# Tuning an antibody Fv against LasR

The target, transcriptional activator protein LasR: MNAVTPPKDAPGNDHPIYLTPRERQVLLWCAYGKTSWEIGQILGCKEVTVNFHVGNILSKFAVSTRVMAVIKAIRYGMLQDQ

The starting Fv, numbered sequentially along each chain: VH: QVQLQESGPGLVKPSETLSLTCTVSGGSISSVSYNWGWIRQPPGKGLEWIGSITPFGSTVYNPSLKSRVTISVDTSKNQFSLKMNSMTAADTAVYYCARIVFIFNYGPRRTASAYFDYWGQGTLVTVSS VL: QSALTQPPSVSGAPGQRVAISCTGSSANLRADPIFHWYQQLPRTAPKLLIYGNDKRASGVPDRFSGSQSGTSASLVITGLQPEDEADYFCQSYLDSTTPGVFGTGTKVTVL

This is the structural model for those sequences.
């Protein structure tokens, strides 16, 4: 529905990073320092489901930690609390 | 300061669909910090949670009502809405919208809760022919 | 059936102390539950009074206090005032699919 389009000007790799609406929700909460369990409570899903989305996010950003994914997302202007 | 206001018809015929809207002012419904919920109170009775929605449209419903409830969000209008099908006299109640805040404690075991920090004034919905 | 149990009513004279119990069970709460309280003045919406077991919402006088023990909670009003005459609801949380477990409500009457 209201999917966020990645910035066209993303540096480095020529392929844009596309997050699903659920992945964007999860990453935003990661940026607020929430654990996967807390995110699950807020979103109404299981912790393992949140961890599945985190894994997909890490893969899409080509990073090994959620902190690094958050940093990249901020640099690309993809992560706004709006 | 954040304010919530319910709007919609006060009278619904049996078997028809209730449609209510909650308008949020003094704050953004798009903020990831909060979820948004509907609660009802039959006259002279207690409070019953109906369901909730995240700013991104993920919903959670009271299992006893789930088959006939839909909650939606319109971030462009700063609104969220309730539809409830197949209304009966038992559904006559004051309907409230509210903002939801989560709280987490870490002790010997982790514990979660949620509370409703701001409420609308409520709107009476009567189901009558 | 999954509601938290509260006494239907309590009463006290101005200046007195009243306490409202809120009793849950393992059927409607997990261990170490976190309780919240709402005040509902006549013909008005509920208003958050206590959250996180014992924290007062903004503007709530310190004569209101909350506590939790096991699957139960208590709201205490000291120095009862005529404006405290209202319905009081406890509320807690079972899981992500049942975040609104409300109490049956208690009417406080100021004599």
């Amino acid at each position: 529905m209201n999917a966020v389009t990645p910035p066209k000007d993303a540096p480095g790799n020529d392929h844009p990073i596309y997050l699903t609406p659920r992945e964007r929700q999860v990453l935003l909460w990661c940026a607020y320092g929430k654990t996967s369990w807390e995110i699950g409570q807020i979103l109404g899903c299981k912790e393992v489901t949140v961890n599945f989305h985190v894994g997909n996010i890490l893969s899409k950003f080509a990073v090994s930690t959620r902190v690094m994914a958050v940093i990249k997302a901020i640099r690309y202007g993809m992560l706004q609390d709006q | 300061q954040v304010q919530l206001q319910e709007s919609g018809p006060g009278l619904v015929k049996p078997s028809e669909t209730l449609s209510l809207t909650c308008t949020v002012s003094g704050g953004s419904i798009s903020s990831v910090s909060y979820n948004w919920g509907w609660i009802r109170q039959p006259p002279g009775k207690g409070l019953e949670w109906i369901g909730s929605i995240t700013p991104f449209g993920s919903t959670v419903y009271n299992p006893s009502l789930k088959s006939r409830v839909t909650i939606s969000v319109d971030t462009s209008k700063n609104q969220f809405s309730l539809k409830m099908n197949s209304m009966t006299a038992a559904d006559t109640a004051v309907y409230y919208c509210a903002r939801i805040v989560f709280i987490f404690n870490y002790g010997p075991r982790r514990t979660a809760s949620a509370y409703f920090d701001y409420w609308g004034q409520g709107t009476l919905v009567t189901v009558s022919s | 059936q999954s509601a938290l149990t509260q006494p239907p009513s309590v009463s006290g004279a101005p200046g007195q102390r009243v306490a409202i119990s809120c009793t849950g069970s393992s059927a409607n709460l997990r261990a170490d539950p976190i309780f919240h309280w709402y005040q509902q003045l006549p013909r008005t919406a509920p208003k958050l009074l206590i959250y996180g077991n014992d924290k007062r919402a903004s503007g709530v006088p310190d004569r209101f206090s909350g506590s939790q023990s096991g699957t139960s909670a208590s709201l205490v009003i000291t120095g009862l005032q005529p404006e405290d005459e209202a319905d009081y609801f406890c509320q807690s949380y079972l899981d992500s699919t049942t975040p609104g477990v409300f109490g049956t409500g208690t009417k406080v009457t100021v004599l």

Every structure and outcome here is a computed prediction, not a measurement.

## VH N35Q + VL S96L

In CDR-H1, VH N35 hydrogen-bonds to the backbone of LasR I42; in CDR-L3, VL S96 rests against LasR Q41 and G44. Does N35Q + S96L weaken the interaction?

No, the predicted interaction tightens, and this becomes the working design. Q35 gives up the hydrogen bond, while L96 extends its reach to LasR C45 and K46. Leucine may cover that loop better, though neither swap is tested alone.

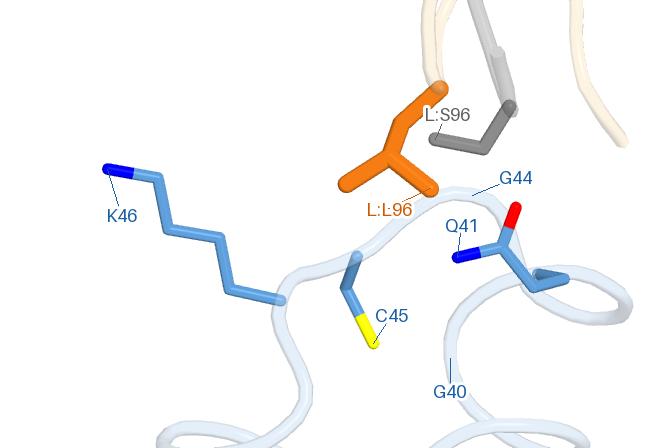
VL S96L near LasR Q41, G44, C45 and K46, with the old side chain gray, the new one orange and the target blue. Throughout, dashed lines are the polar contacts of just the one model drawn; the description keeps to bonds found in a majority of the models.

## VH S58W + VL Y93N

VH S58 in CDR-H2 hydrogen-bonds to LasR Q25, and VL Y93 in CDR-L3 to LasR Q41. Can you say whether S58W + Y93N raises binding?

It doesn't; predicted binding is flat, so neither swap stays. W58 lies against LasR R22, Q25 and L43, hydrogen-bonding to the L43 backbone, while N93 loses contact. The changes may cancel, or both may matter little.

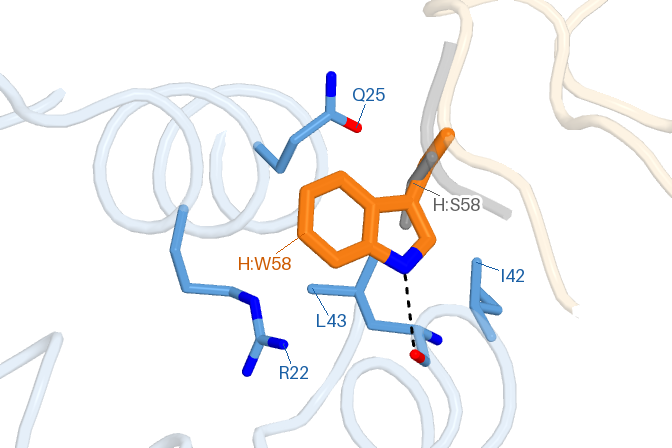
VH S58W near LasR R22, Q25 and L43.

## VL Y93F

This swap removes only the hydroxyl that VL Y93 offers LasR Q41. Does the variant lose or gain affinity?

Neither, by prediction, and tyrosine stays. F93 makes no lasting contact, which suggests that the hydrogen bond is dispensable.

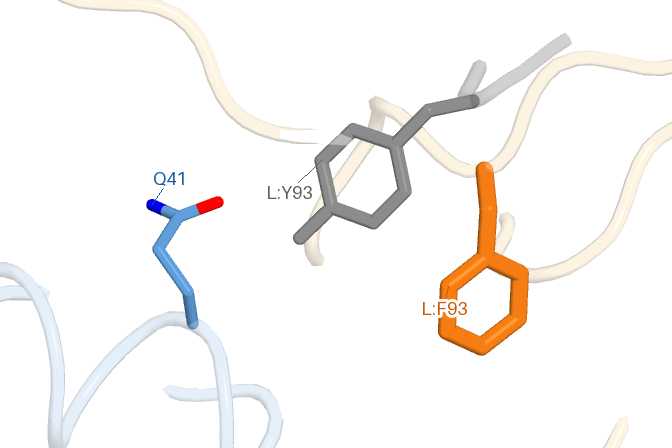
VL Y93F near LasR Q41.

## VH S30R

VH S30, in CDR-H1, has no steady partner on LasR. Does S30R cost us anything?

No, modelled binding holds, but without a gain the swap is dropped. R30 hydrogen-bonds to the backbone of LasR Q82, the last residue shown. A bond to a potentially mobile chain end may be worth little.

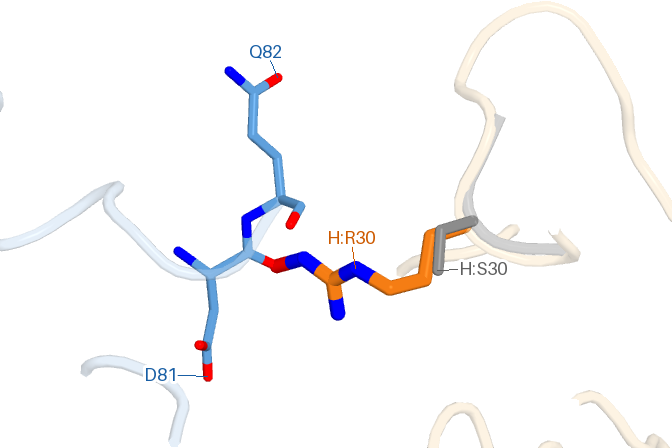
VH S30R near LasR D81 and Q82.

## VH F56I

VH F56, in CDR-H2, lies against LasR L28, W29 and Y32. Could F56I give a tighter hold?

No, the predicted hold is looser, so phenylalanine stays. I56 keeps LasR L28 and W29 but misses Y32. A broad ring probably spans this hydrophobic helix face better than a shorter, branched side chain.

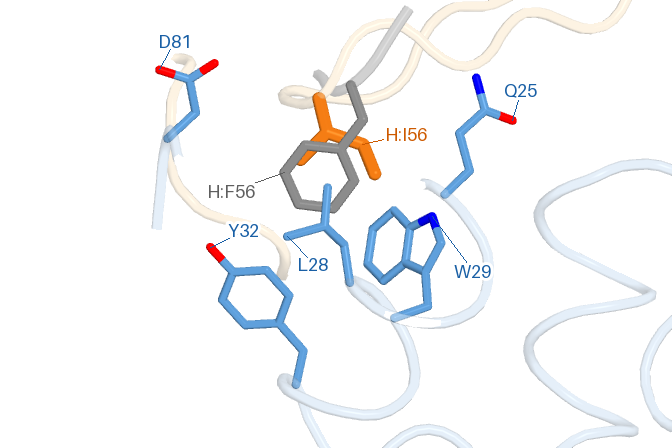
VH F56I near LasR L28, W29 and Y32.

## VH Y106Q + VH R110F

Both CDR-H3 residues lean on LasR W37. VH Y106 also hydrogen-bonds to LasR T35 and E38, and VH R110 forms a salt bridge with LasR E47. Would Y106Q + R110F be an upgrade?

No, it is a large predicted downgrade and is discarded. The variant cannot be placed reliably on LasR. Losing the tyrosine ring, the positive charge or both could be responsible.

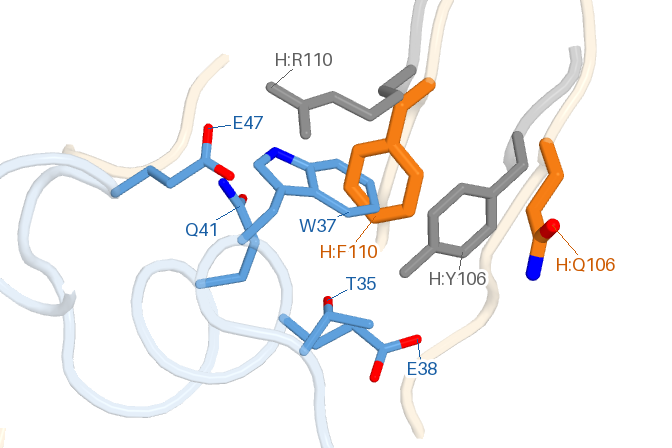
VH Y106Q + R110F laid onto the earlier design's pose, near LasR W37, E38 and E47.

## VH S30A + VL Y93L

VH S30 has no regular contact, while VL Y93 touches and hydrogen-bonds to LasR Q41. Does S30A + Y93L weaken the interaction?

No, the modelled interaction is essentially unaffected, and the working design stands. Neither new residue engages LasR, though VL R30 picks up a hydrogen bond to LasR Q41. Both positions appear permissive.

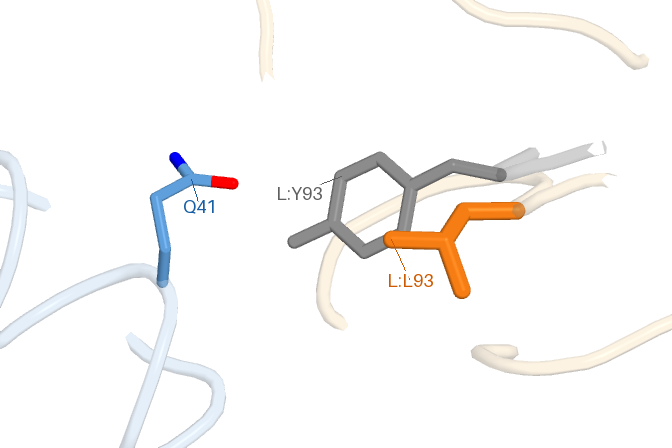
VL Y93L near LasR Q41.

## VH V32L + VH T111W

VH V32 in CDR-H1 sits against LasR W29 and Y32, and VH T111 in CDR-H3 grazes LasR W37. Does V32L + T111W raise binding?

It doesn't; predicted binding falls sharply, and the pair is dropped. Both new residues keep the same partners, so contacts don't explain the loss. Extra bulk at either site might strain the loops.

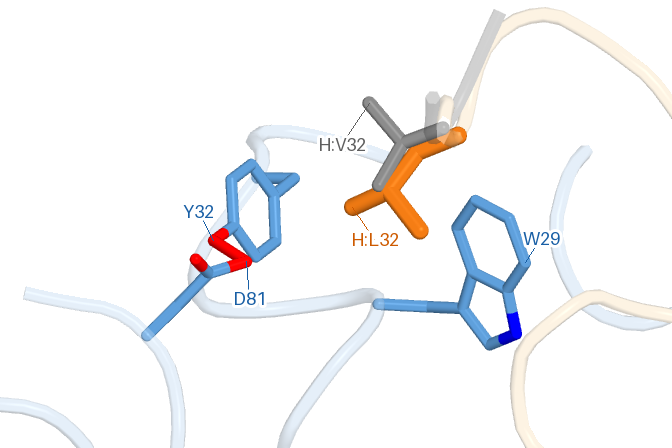
VH V32L near LasR W29 and Y32.

## VH F104R

VH F104, in CDR-H3, nestles among LasR W37, E38, Q41 and I42. Does F104R lose or gain affinity?

It loses a great deal of predicted affinity and is set aside. No dependable binding pose emerges. Although LasR E38 offers an opposite charge, the site seems to need a hydrophobic ring between W37 and I42.

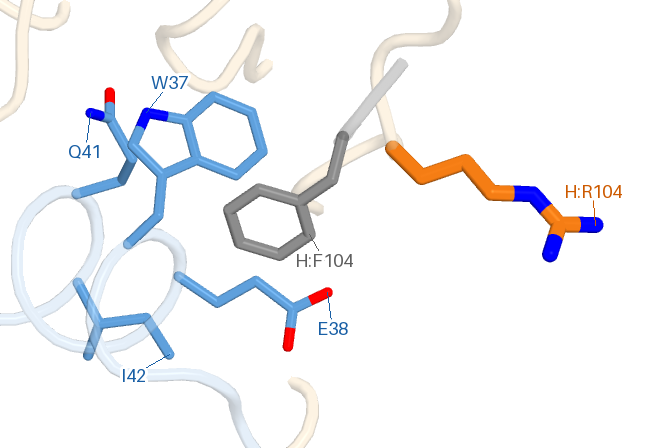
VH F104R laid onto the earlier design's pose, near LasR W37, E38, Q41 and I42.

## VH G57E + VH T111I

VH G57 in CDR-H2 makes no steady contact, and VH T111 only brushes LasR W37. Does G57E + T111I cost us anything?

No, computed binding holds, and the working design is unchanged. E57 skims LasR Q25 and I111 skims W37, while VH T54 and S58 lose their contacts with LasR W29 and Q25, respectively. These contacts seem peripheral.

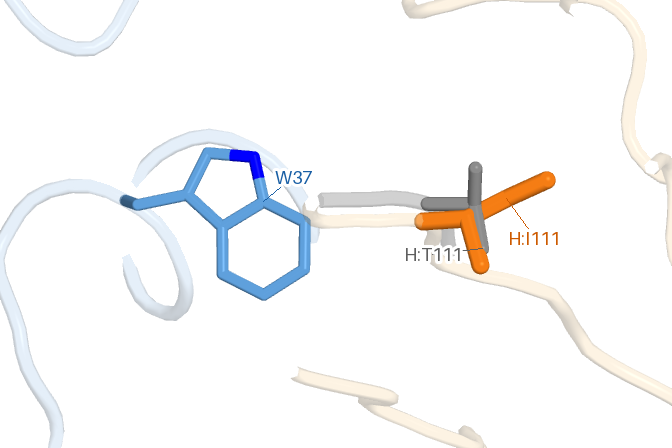
VH T111I near LasR W37.

## VH T54A

VH T54, in CDR-H2, rests against LasR W29. Could T54A give a tighter hold?

Yes, the predicted hold is tighter, and the swap joins the working design. A54 just brushes LasR I42, VH F56 gains contact with LasR Q82, and VH S58 loses its bond to LasR Q25. These shifts offer no clear explanation; perhaps a smaller side chain lets the loop settle better.

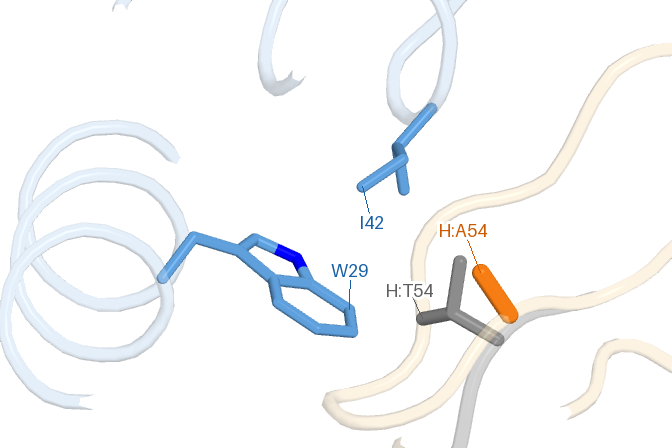
VH T54A near LasR W29 and I42.

## VL N28Y + VL D95P

Neither VL N28 in CDR-L1 nor VL D95 in CDR-L3 consistently touches LasR. Would N28Y + D95P be an upgrade?

Yes, a predicted upgrade, and both are carried forward. P95 meets LasR Q41, Y28 stays out of contact, and VL Y93 loses its hydrogen bond. Proline may stiffen the loop while adding contact, but an indirect effect of Y28 remains possible.

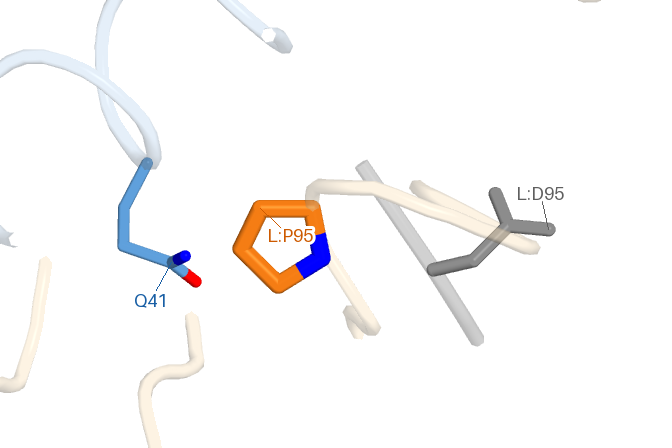
VL D95P near LasR Q41, with the old binder laid onto the new pose.

## VL L96I

VL L96 covers LasR G44, C45 and K46. Does L96I weaken the interaction?

No, the predicted interaction is essentially unaffected, and leucine stays. I96 keeps only LasR C45, so a similarly sized hydrophobic side chain may suffice without covering the whole loop.

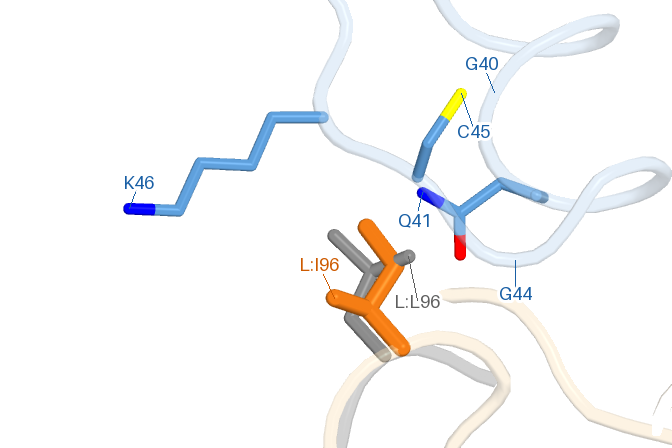
VL L96I near LasR G44, C45 and K46.

## VH F104E + VH Y106F

VH F104 contacts LasR W37, E38, Q41 and I42, while VH Y106 touches LasR W37 and hydrogen-bonds to E38. Does F104E + Y106F raise binding?

It doesn't; predicted binding drops steeply, and the pair is rejected. The complex has no trustworthy arrangement. Like arginine, glutamate puts charge in a hydrophobic site, and it may also repel LasR E38. The missing tyrosine hydroxyl cannot be judged separately.

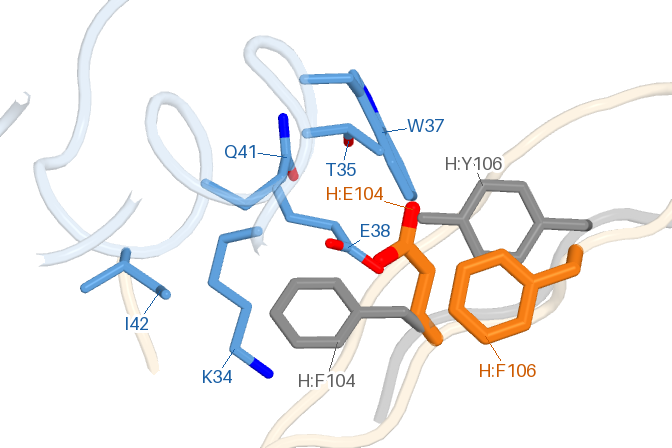
VH F104E + Y106F laid onto the earlier design's pose, near LasR W37, E38, Q41 and I42.

## VH V32T + VH A112Q

VH V32 now touches LasR Y32, and VH A112 in CDR-H3 fits against LasR W37 and Q41. Does V32T + A112Q lose or gain affinity?

It loses predicted affinity by a wide margin and is not kept. T32 touches LasR W29 and Y32, and Q112 adds a hydrogen bond to LasR Q41, but VL P95 loses that same partner. Crowding at Q112 or polarity at T32 could outweigh the new bond.

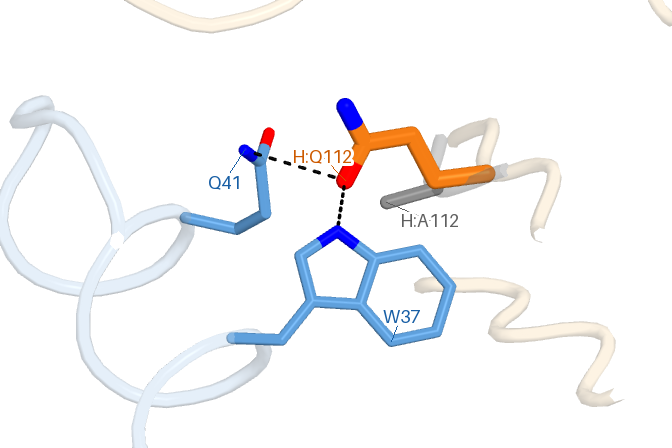
VH A112Q near LasR W37 and Q41.

## VH Q35N + VL L94G

VH Q35 only grazes LasR I42, and VL L94 in CDR-L3 has no steady contact. Does Q35N + L94G cost us anything?

Yes, much predicted binding is lost, and the working design stands. N35 regains its backbone hydrogen bond, and VL R30 and Y93 bond to LasR Q41. However, VH F104 loses LasR I42, VL P95 loses Q41, and VL L96 loses C45. Glycine may loosen CDR-L3, or asparagine may shift the fit.

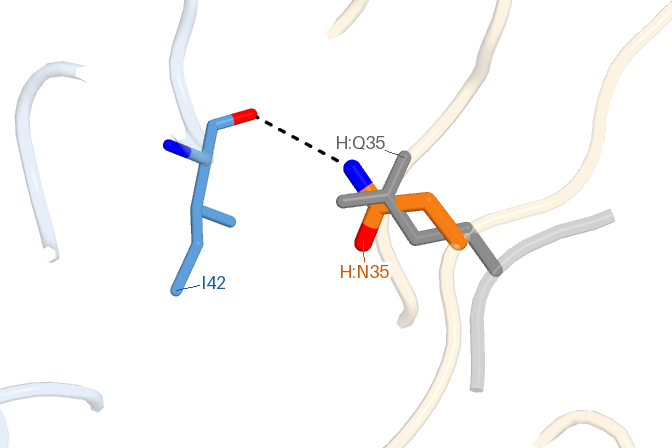
VH Q35N near LasR I42.

## The resulting Fv

The best design carries VH N35Q + T54A and VL N28Y + D95P + S96L, and is predicted to bind far better than the start.

Its sequence: VH: QVQLQESGPGLVKPSETLSLTCTVSGGSISSVSYQWGWIRQPPGKGLEWIGSIAPFGSTVYNPSLKSRVTISVDTSKNQFSLKMNSMTAADTAVYYCARIVFIFNYGPRRTASAYFDYWGQGTLVTVSS VL: QSALTQPPSVSGAPGQRVAISCTGSSAYLRADPIFHWYQQLPRTAPKLLIYGNDKRASGVPDRFSGSQSGTSASLVITGLQPEDEADYFCQSYLPLTTPGVFGTGTKVTVL

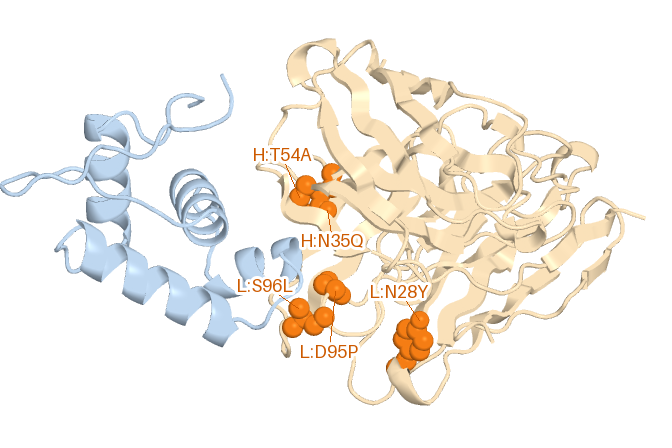
The final complex, with LasR pale blue, the Fv pale orange and side chains that differ from the start as orange spheres.

## What LasR wants from a binder

The predictions favor two aromatic anchors: VH F104 among LasR W37, E38, Q41 and I42, and VH F56 across LasR L28, W29 and Y32. They also favor keeping VH Y106 and R110, which flank LasR W37 and pair with E38 and E47, although these were changed only in pairs.

Around that core, the modelled fit benefits from a small alanine at VH 54. The improved designs also place proline at VL 95 against LasR Q41 and a hydrophobic side chain at VL 96 on the LasR G44–K46 loop. VH 30 and VL 93 tolerate varied side chains.

The predictions argue against charge at VH 104 and trading away the ring at VH 56. On evidence from paired swaps only, they also discourage changing VH V32, enlarging VH A112, or placing tryptophan at VH 111 or glycine at VL 94. Throughout, they favor preserving hydrophobic fit over collecting extra hydrogen bonds.